Researcher: The target is a VapC family toxin from a type II toxin-antitoxin system of Microcella sp.

Target sequence: MRALLDTNTLLWWFQEPSRLTRAQYDTLADERHDIAVSSVSVAEISIKTSIGKLTGAEGITEWIARQGFRELPFANRHALPLADLPLHHRDPFDRMLVAQCIADDLVLITGDRRLSDYAIETIT

Starting minibinder: RPDDHYILFAYPVEDAPQYGREAHRKLEEILASGAVTLDELRRAAEAGAESVEVTFEGRRYRVRIFR

Modeller: Every structure and every effect on binding discussed here comes from computation, not from measurement.

Researcher: What does F66Y do to the starting design?

Modeller: Binder Phe66, on the third strand, rests against target Pro17 and Ser18. With tyrosine, predicted affinity decreases. The ring keeps both partners, so the contacts don't explain the loss.

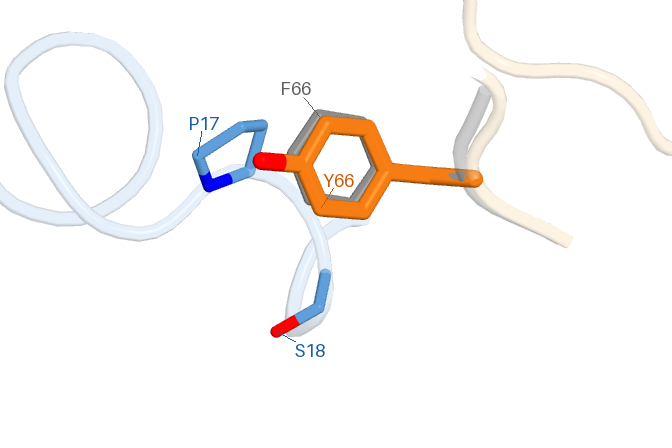
F66Y beside target Pro17 and Ser18, with the old side chain gray, the new one orange and target residues blue. Here and below, any dashes link polar atoms that lie close in one sampled model; the discussion ignores those that don't recur across predictions.

Researcher: And Y6K/I7E/Y19A/R21Q?

Modeller: Binder Tyr6 makes a backbone hydrogen bond to target Arg22, Ile7 touches target Leu20 and Tyr25, and Tyr19 meets target Gln15 and Pro17. Arg21, on the binder's first helix, hydrogen-bonds to the target backbone at Leu28, Asp30 and Gln67. Predicted affinity decreases sharply, and the binder has no reliable placement. Losing nonpolar surface along with arginine's hydrogen bonds is a plausible cause.

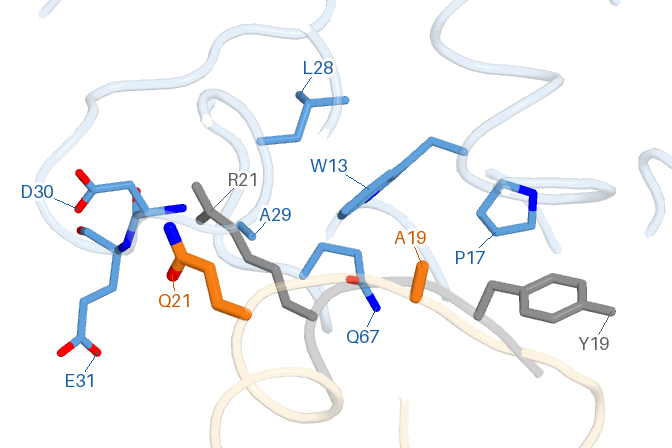
R21Q and Y19A, with target residues including Pro17, Leu28, Asp30 and Gln67.

Researcher: How about L8S/R21P/E22L/R25E?

Modeller: Besides Arg21, this replaces binder Leu8, whose backbone bonds to target Tyr25, and Glu22 and Arg25, which form salt bridges with target Arg66 and Glu31 respectively. There is a large decrease in predicted affinity, with no dependable pose. Proline may disturb the helix, and the new glutamate may repel target Glu31.

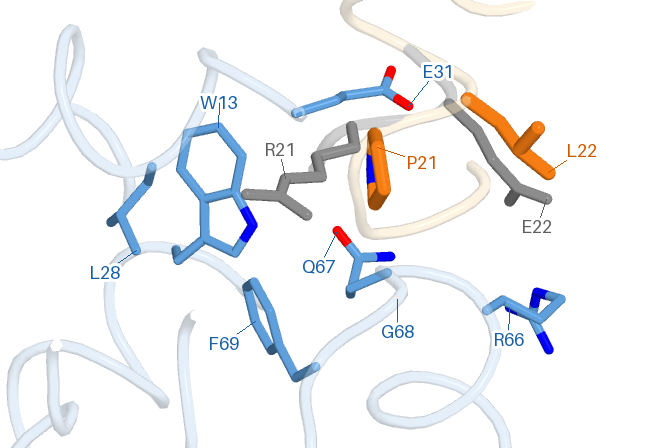
R21P and E22L laid onto the earlier pose, near target Glu31, Arg66 and Gln67.

Researcher: What happens with H5F/Y19Q/R21K/H24V?

Modeller: Binder Tyr19 and Arg21 change along with His5, which touches target Arg22, and His24, which hydrogen-bonds to target Tyr25 and lies against Ala29. Predicted affinity decreases steeply, leaving the arrangement uncertain. Lysine keeps the charge but probably cannot reproduce arginine's spread of hydrogen bonds, though any of these replacements could contribute.

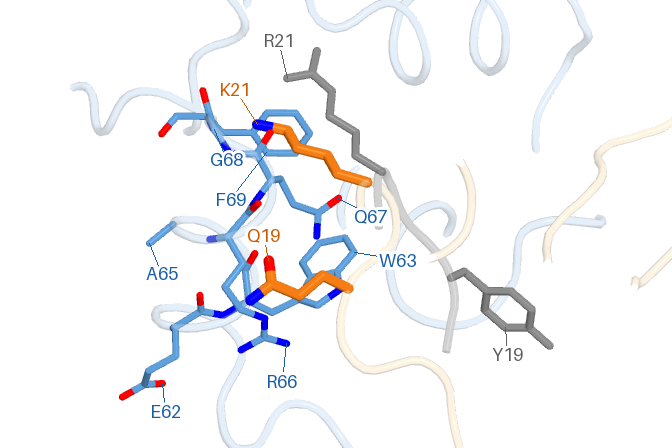
R21K and Y19Q overlaid on the earlier pose, near target Trp63, Arg66 and Gln67.

Researcher: And the candidate Y6D/I7Y/Y19L/R21M?

Modeller: These binder positions reach target Arg22, Tyr25, Pro17 and the backbone around Leu28. Again predicted affinity decreases greatly, and no trustworthy complex emerges. Methionine is long, but its side chain donates no hydrogen bonds, which may be part of the reason.

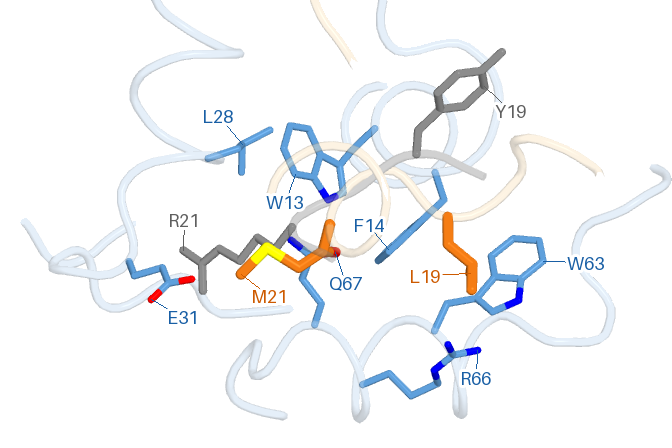
R21M and Y19L, with target residues including Trp13, Phe14, Leu28 and Gln67.

Researcher: What comes of H5F/I7F/H24Q/F66L?

Modeller: The old binder residues contact a target stretch running from Pro17 through Arg22 and Tyr25 to Ala29. Predicted affinity decreases heavily, and the new contacts can't be assigned. Keeping binder Arg21 is evidently not enough; the fit around target Tyr25 probably matters too.

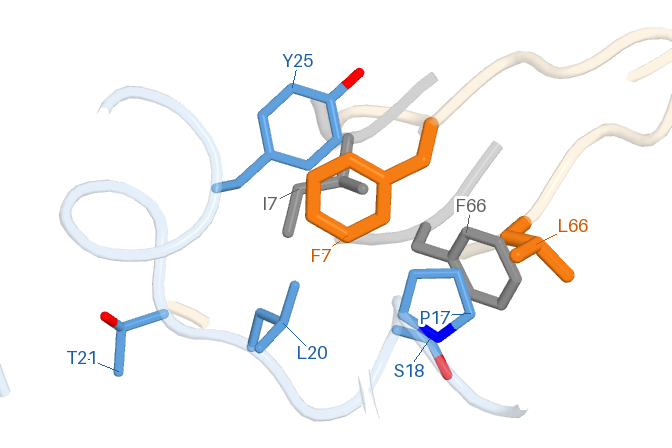
I7F and F66L beside target Pro17, Ser18, Leu20 and Tyr25.

Researcher: What about Q18R/R21H/E22M/R25Y?

Modeller: Binder Gln18, in a loop, has no steady partner, while the others supply the helix's salt bridges and its bonds to the target backbone. The decrease in predicted affinity is large, and the pose is unresolved. Stripping those charged side chains likely removes much of the helix's hold.

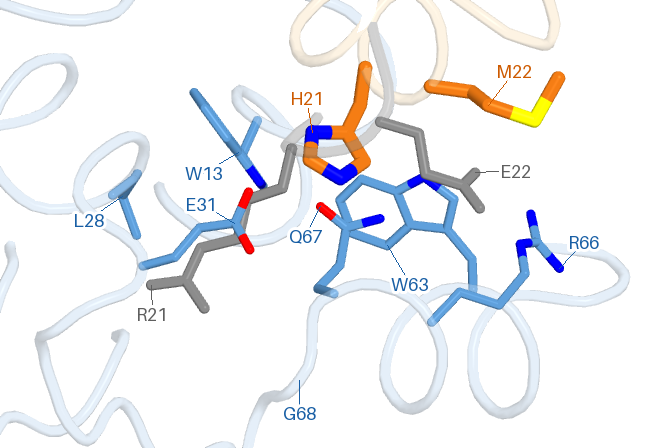
R21H and E22M laid onto the earlier pose, near target Leu28, Glu31, Arg66 and Gln67.

Researcher: How does P2K/D3E/I7V/F66M fare?

Modeller: Binder Pro2 and Asp3, in the N-terminal loop, make no lasting contact. Ile7 touches target Leu20 and Tyr25, and Phe66 target Pro17 and Ser18. Predicted affinity increases, and this becomes the working design.

Binder Lys2 now hydrogen-bonds to the target backbone at Ser18 and Leu20, makes a backbone bond to target Arg22, and lies along Arg22 and Tyr25. Glu3 only grazes target Arg22, Val7 meets target Ser18 and Tyr25, and Met66 keeps phenylalanine's partners. Binder Asp4 gains a salt bridge with target Arg22, and binder Arg1 and Arg67 gain backbone bonds to target Tyr25 and Ser18 respectively. Binder Tyr6 and Leu8 lose their backbone bonds, and Phe9 leaves target Trp13. Lysine's amine suits exposed carbonyls and may secure the loop, but no replacement is isolated here.

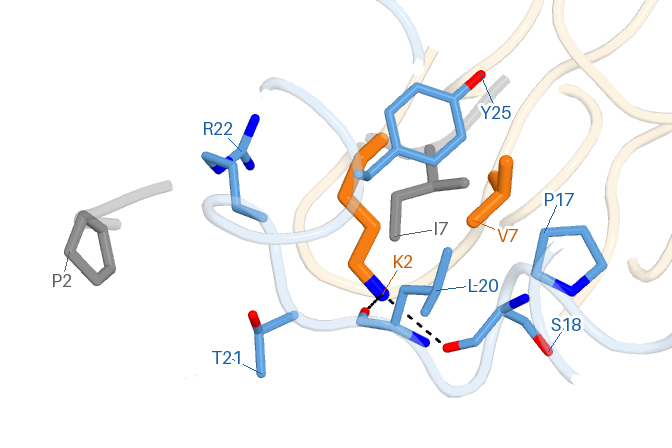
I7V and P2K beside target Ser18, Leu20, Arg22 and Tyr25.

Researcher: What does E22D do to this working design?

Modeller: Binder Glu22 pairs with target Arg66. Predicted affinity decreases sharply. Aspartate has the same charge but scarcely reaches that arginine, probably because it is one carbon shorter.

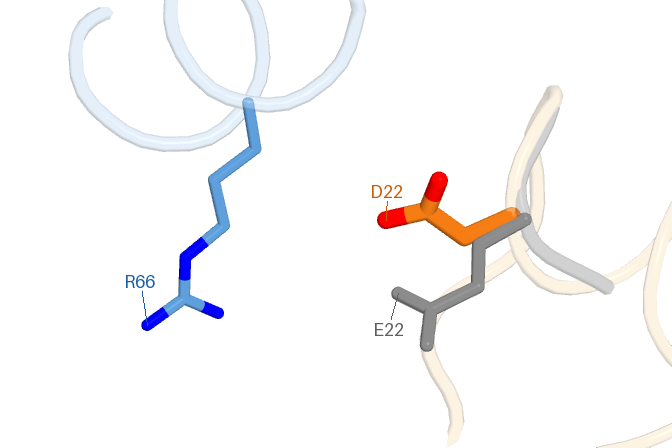
E22D beside target Arg66.

Researcher: And R1N?

Modeller: Binder Arg1 bonds through its backbone to target Tyr25. This candidate shows a large decrease in predicted affinity. Asn1 has no stable contact, and binder Lys2 loses its hold on target Leu20 and Arg22, although binder Leu8 regains its bond to target Tyr25. The replacement seems to unsettle the neighbouring loop.

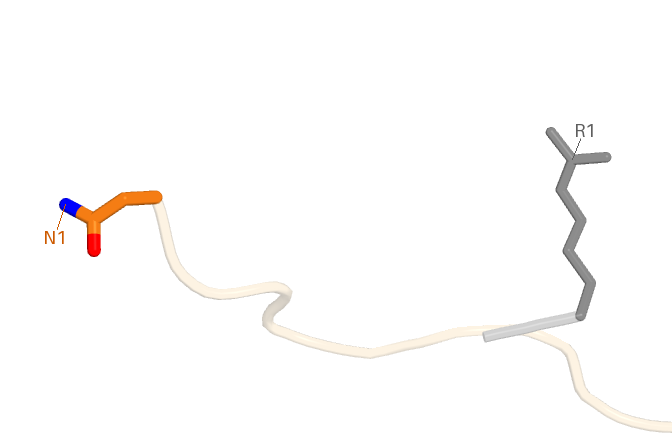
R1N, with the old binder laid onto the new pose and no target residue close enough to draw.

Researcher: What about H24L?

Modeller: Binder His24 hydrogen-bonds to target Tyr25 and nestles against it and Ala29. Predicted affinity decreases greatly. Leucine only brushes both, and binder Lys2 loses its bond to target Ser18, while binder Tyr19 gains a backbone bond to target Trp63. The site appears to need a polar ring that an aliphatic side chain cannot imitate.

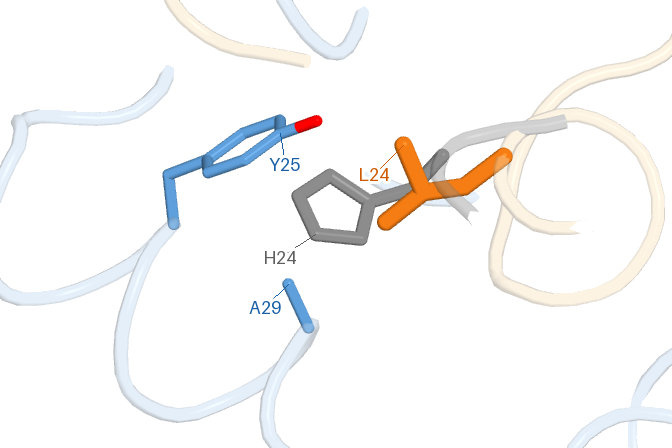
H24L beside target Tyr25 and Ala29.

Researcher: How does E3P turn out?

Modeller: Binder Glu3 has just a glancing contact with target Arg22. Predicted affinity decreases steeply. Pro3 has no steady partner, binder Arg1 loses its bond to target Tyr25, and Lys2 loses those to target Ser18 and Leu20. Binder His5 and Leu8 recover their starting contacts. Proline's restricted backbone may prevent the loop shape that positions Lys2.

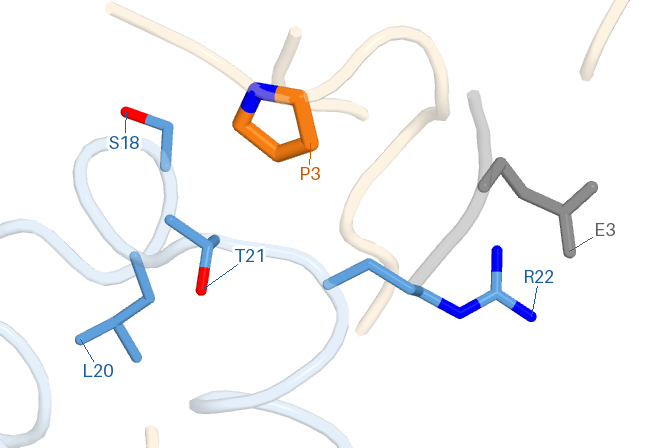
E3P, with the old binder laid onto the new pose, near target Ser18, Leu20, Thr21 and Arg22.

Researcher: And G20A/E22D/R25Y/R67Q?

Modeller: Binder Gly20 skims target Trp13, Trp63 and Gln67, Glu22 and Arg25 pair with target Arg66 and Glu31, and Arg67 makes a backbone bond to target Ser18. A large decrease in predicted affinity follows, without a reliable pose. Weakened salt bridges could be responsible, as could crowding by alanine's methyl group.

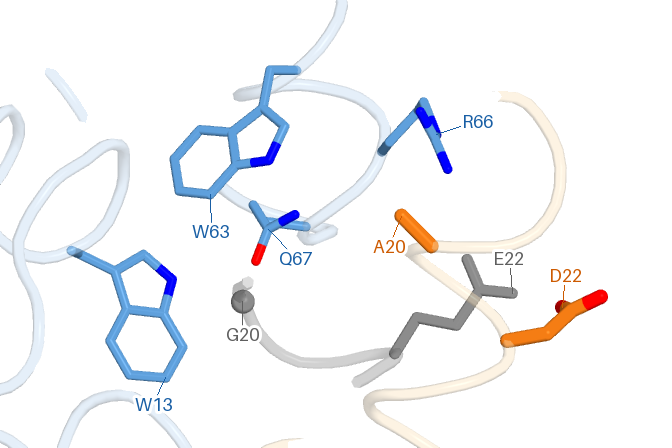
G20A and E22D overlaid on the earlier pose, near target Trp13, Trp63, Arg66 and Gln67.

Researcher: What happens with R1E/K2D/R21Y/R25N?

Modeller: Binder Arg1 and Lys2 engage the target between Ser18 and Tyr25, while Arg21 and Arg25 engage the region around target Glu31. Predicted affinity decreases drastically, and the placement is uncertain. Both patches lose positive side chains, which probably suit the target's carbonyls and carboxylate better than these replacements do.

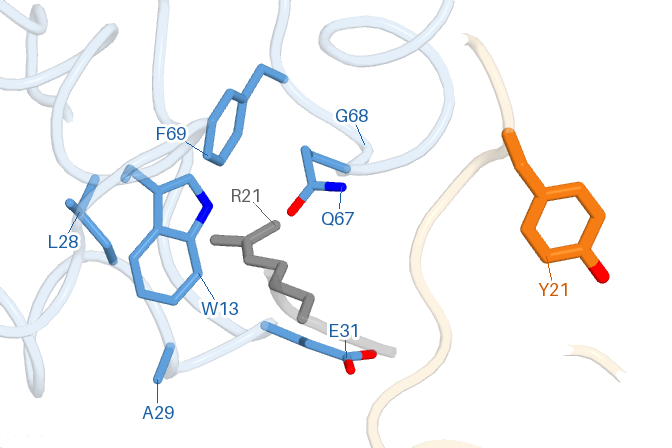
R21Y laid onto the earlier pose, near target Leu28, Glu31, Gln67 and Phe69.

Researcher: What about F9I?

Modeller: Binder Phe9, on the first strand, sits against target Pro17 and Tyr25. Predicted affinity increases, so the working design takes this replacement. Ile9 only lightly touches target Tyr25, while binder Tyr19 gains contact with target Phe14. The smaller side chain may let its surroundings settle closer, since its own contacts don't explain the gain.

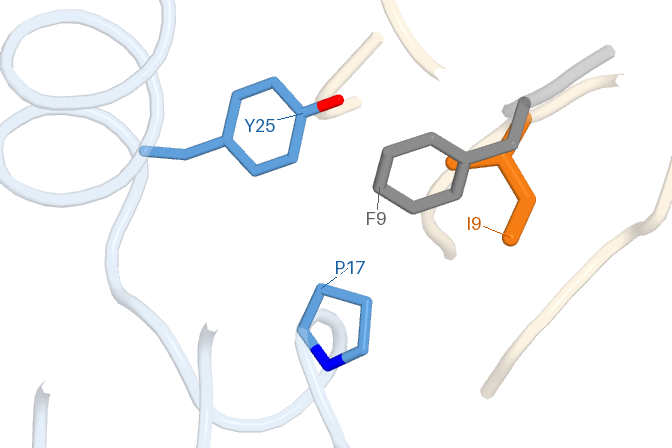
F9I beside target Pro17 and Tyr25.

Researcher: And R1L/D4E/V7I/E22D?

Modeller: Binder Arg1 has its backbone bond to target Tyr25, Asp4 pairs with target Arg22, and Val7 touches target Pro17, Ser18 and Tyr25. Binder Glu22 now has no steady partner. Predicted affinity decreases by a wide margin. Leu1 and Ile7 preserve their positions' contacts, but Glu4 and Asp22 merely graze target Arg22 and Arg66 respectively. The lost Asp4 salt bridge is a plausible cause, though E22D was also costly alone.

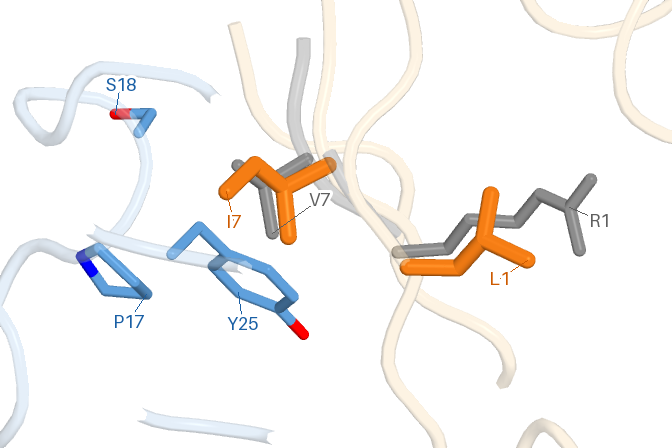
V7I and R1L beside target Pro17, Ser18 and Tyr25.

Researcher: Which design is best overall?

Modeller: The one carrying P2K/D3E/I7V/F9I/F66M. Its predicted affinity is far above the starting design's, and its interface is modelled with confidence.

Final sequence: RKEDHYVLIAYPVEDAPQYGREAHRKLEEILASGAVTLDELRRAAEAGAESVEVTFEGRRYRVRIMR

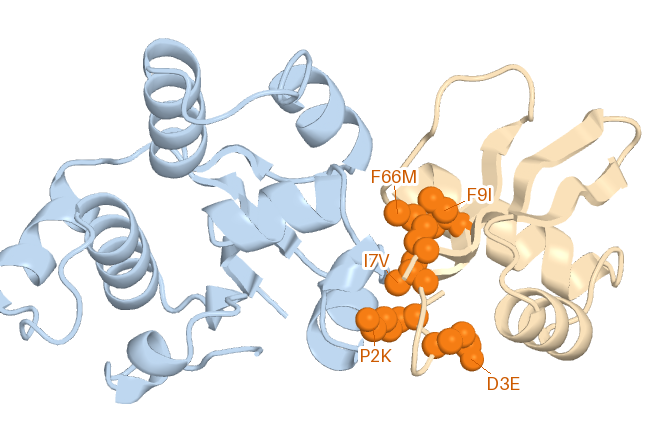
The whole final complex, with the target pale blue, the binder pale orange and side chains that differ from the start as orange spheres.

Researcher: What does this target want from a binder?

Modeller: The predictions favor hydrogen-bond donors that reach its exposed backbone: binder Lys2 for target Ser18 and Leu20, and binder Arg21 for target Leu28, Asp30 and Gln67. They also favor complementary charges, with binder Asp4 facing target Arg22 and binder Arg25 facing target Glu31. These positions change only in groups, so their individual importance is inferred.

Single replacements support histidine at binder position 24, bonding to target Tyr25, and isoleucine over phenylalanine at position 9. Binder Val7, Tyr19 and Met66 supply largely nonpolar cover around target Pro17. The predictions argue against proline at binder position 3, asparagine at 1, leucine at 24, tyrosine at 66 and aspartate at 22, even though Glu22 ends without a steady contact, and against replacing the helix's charged residues together.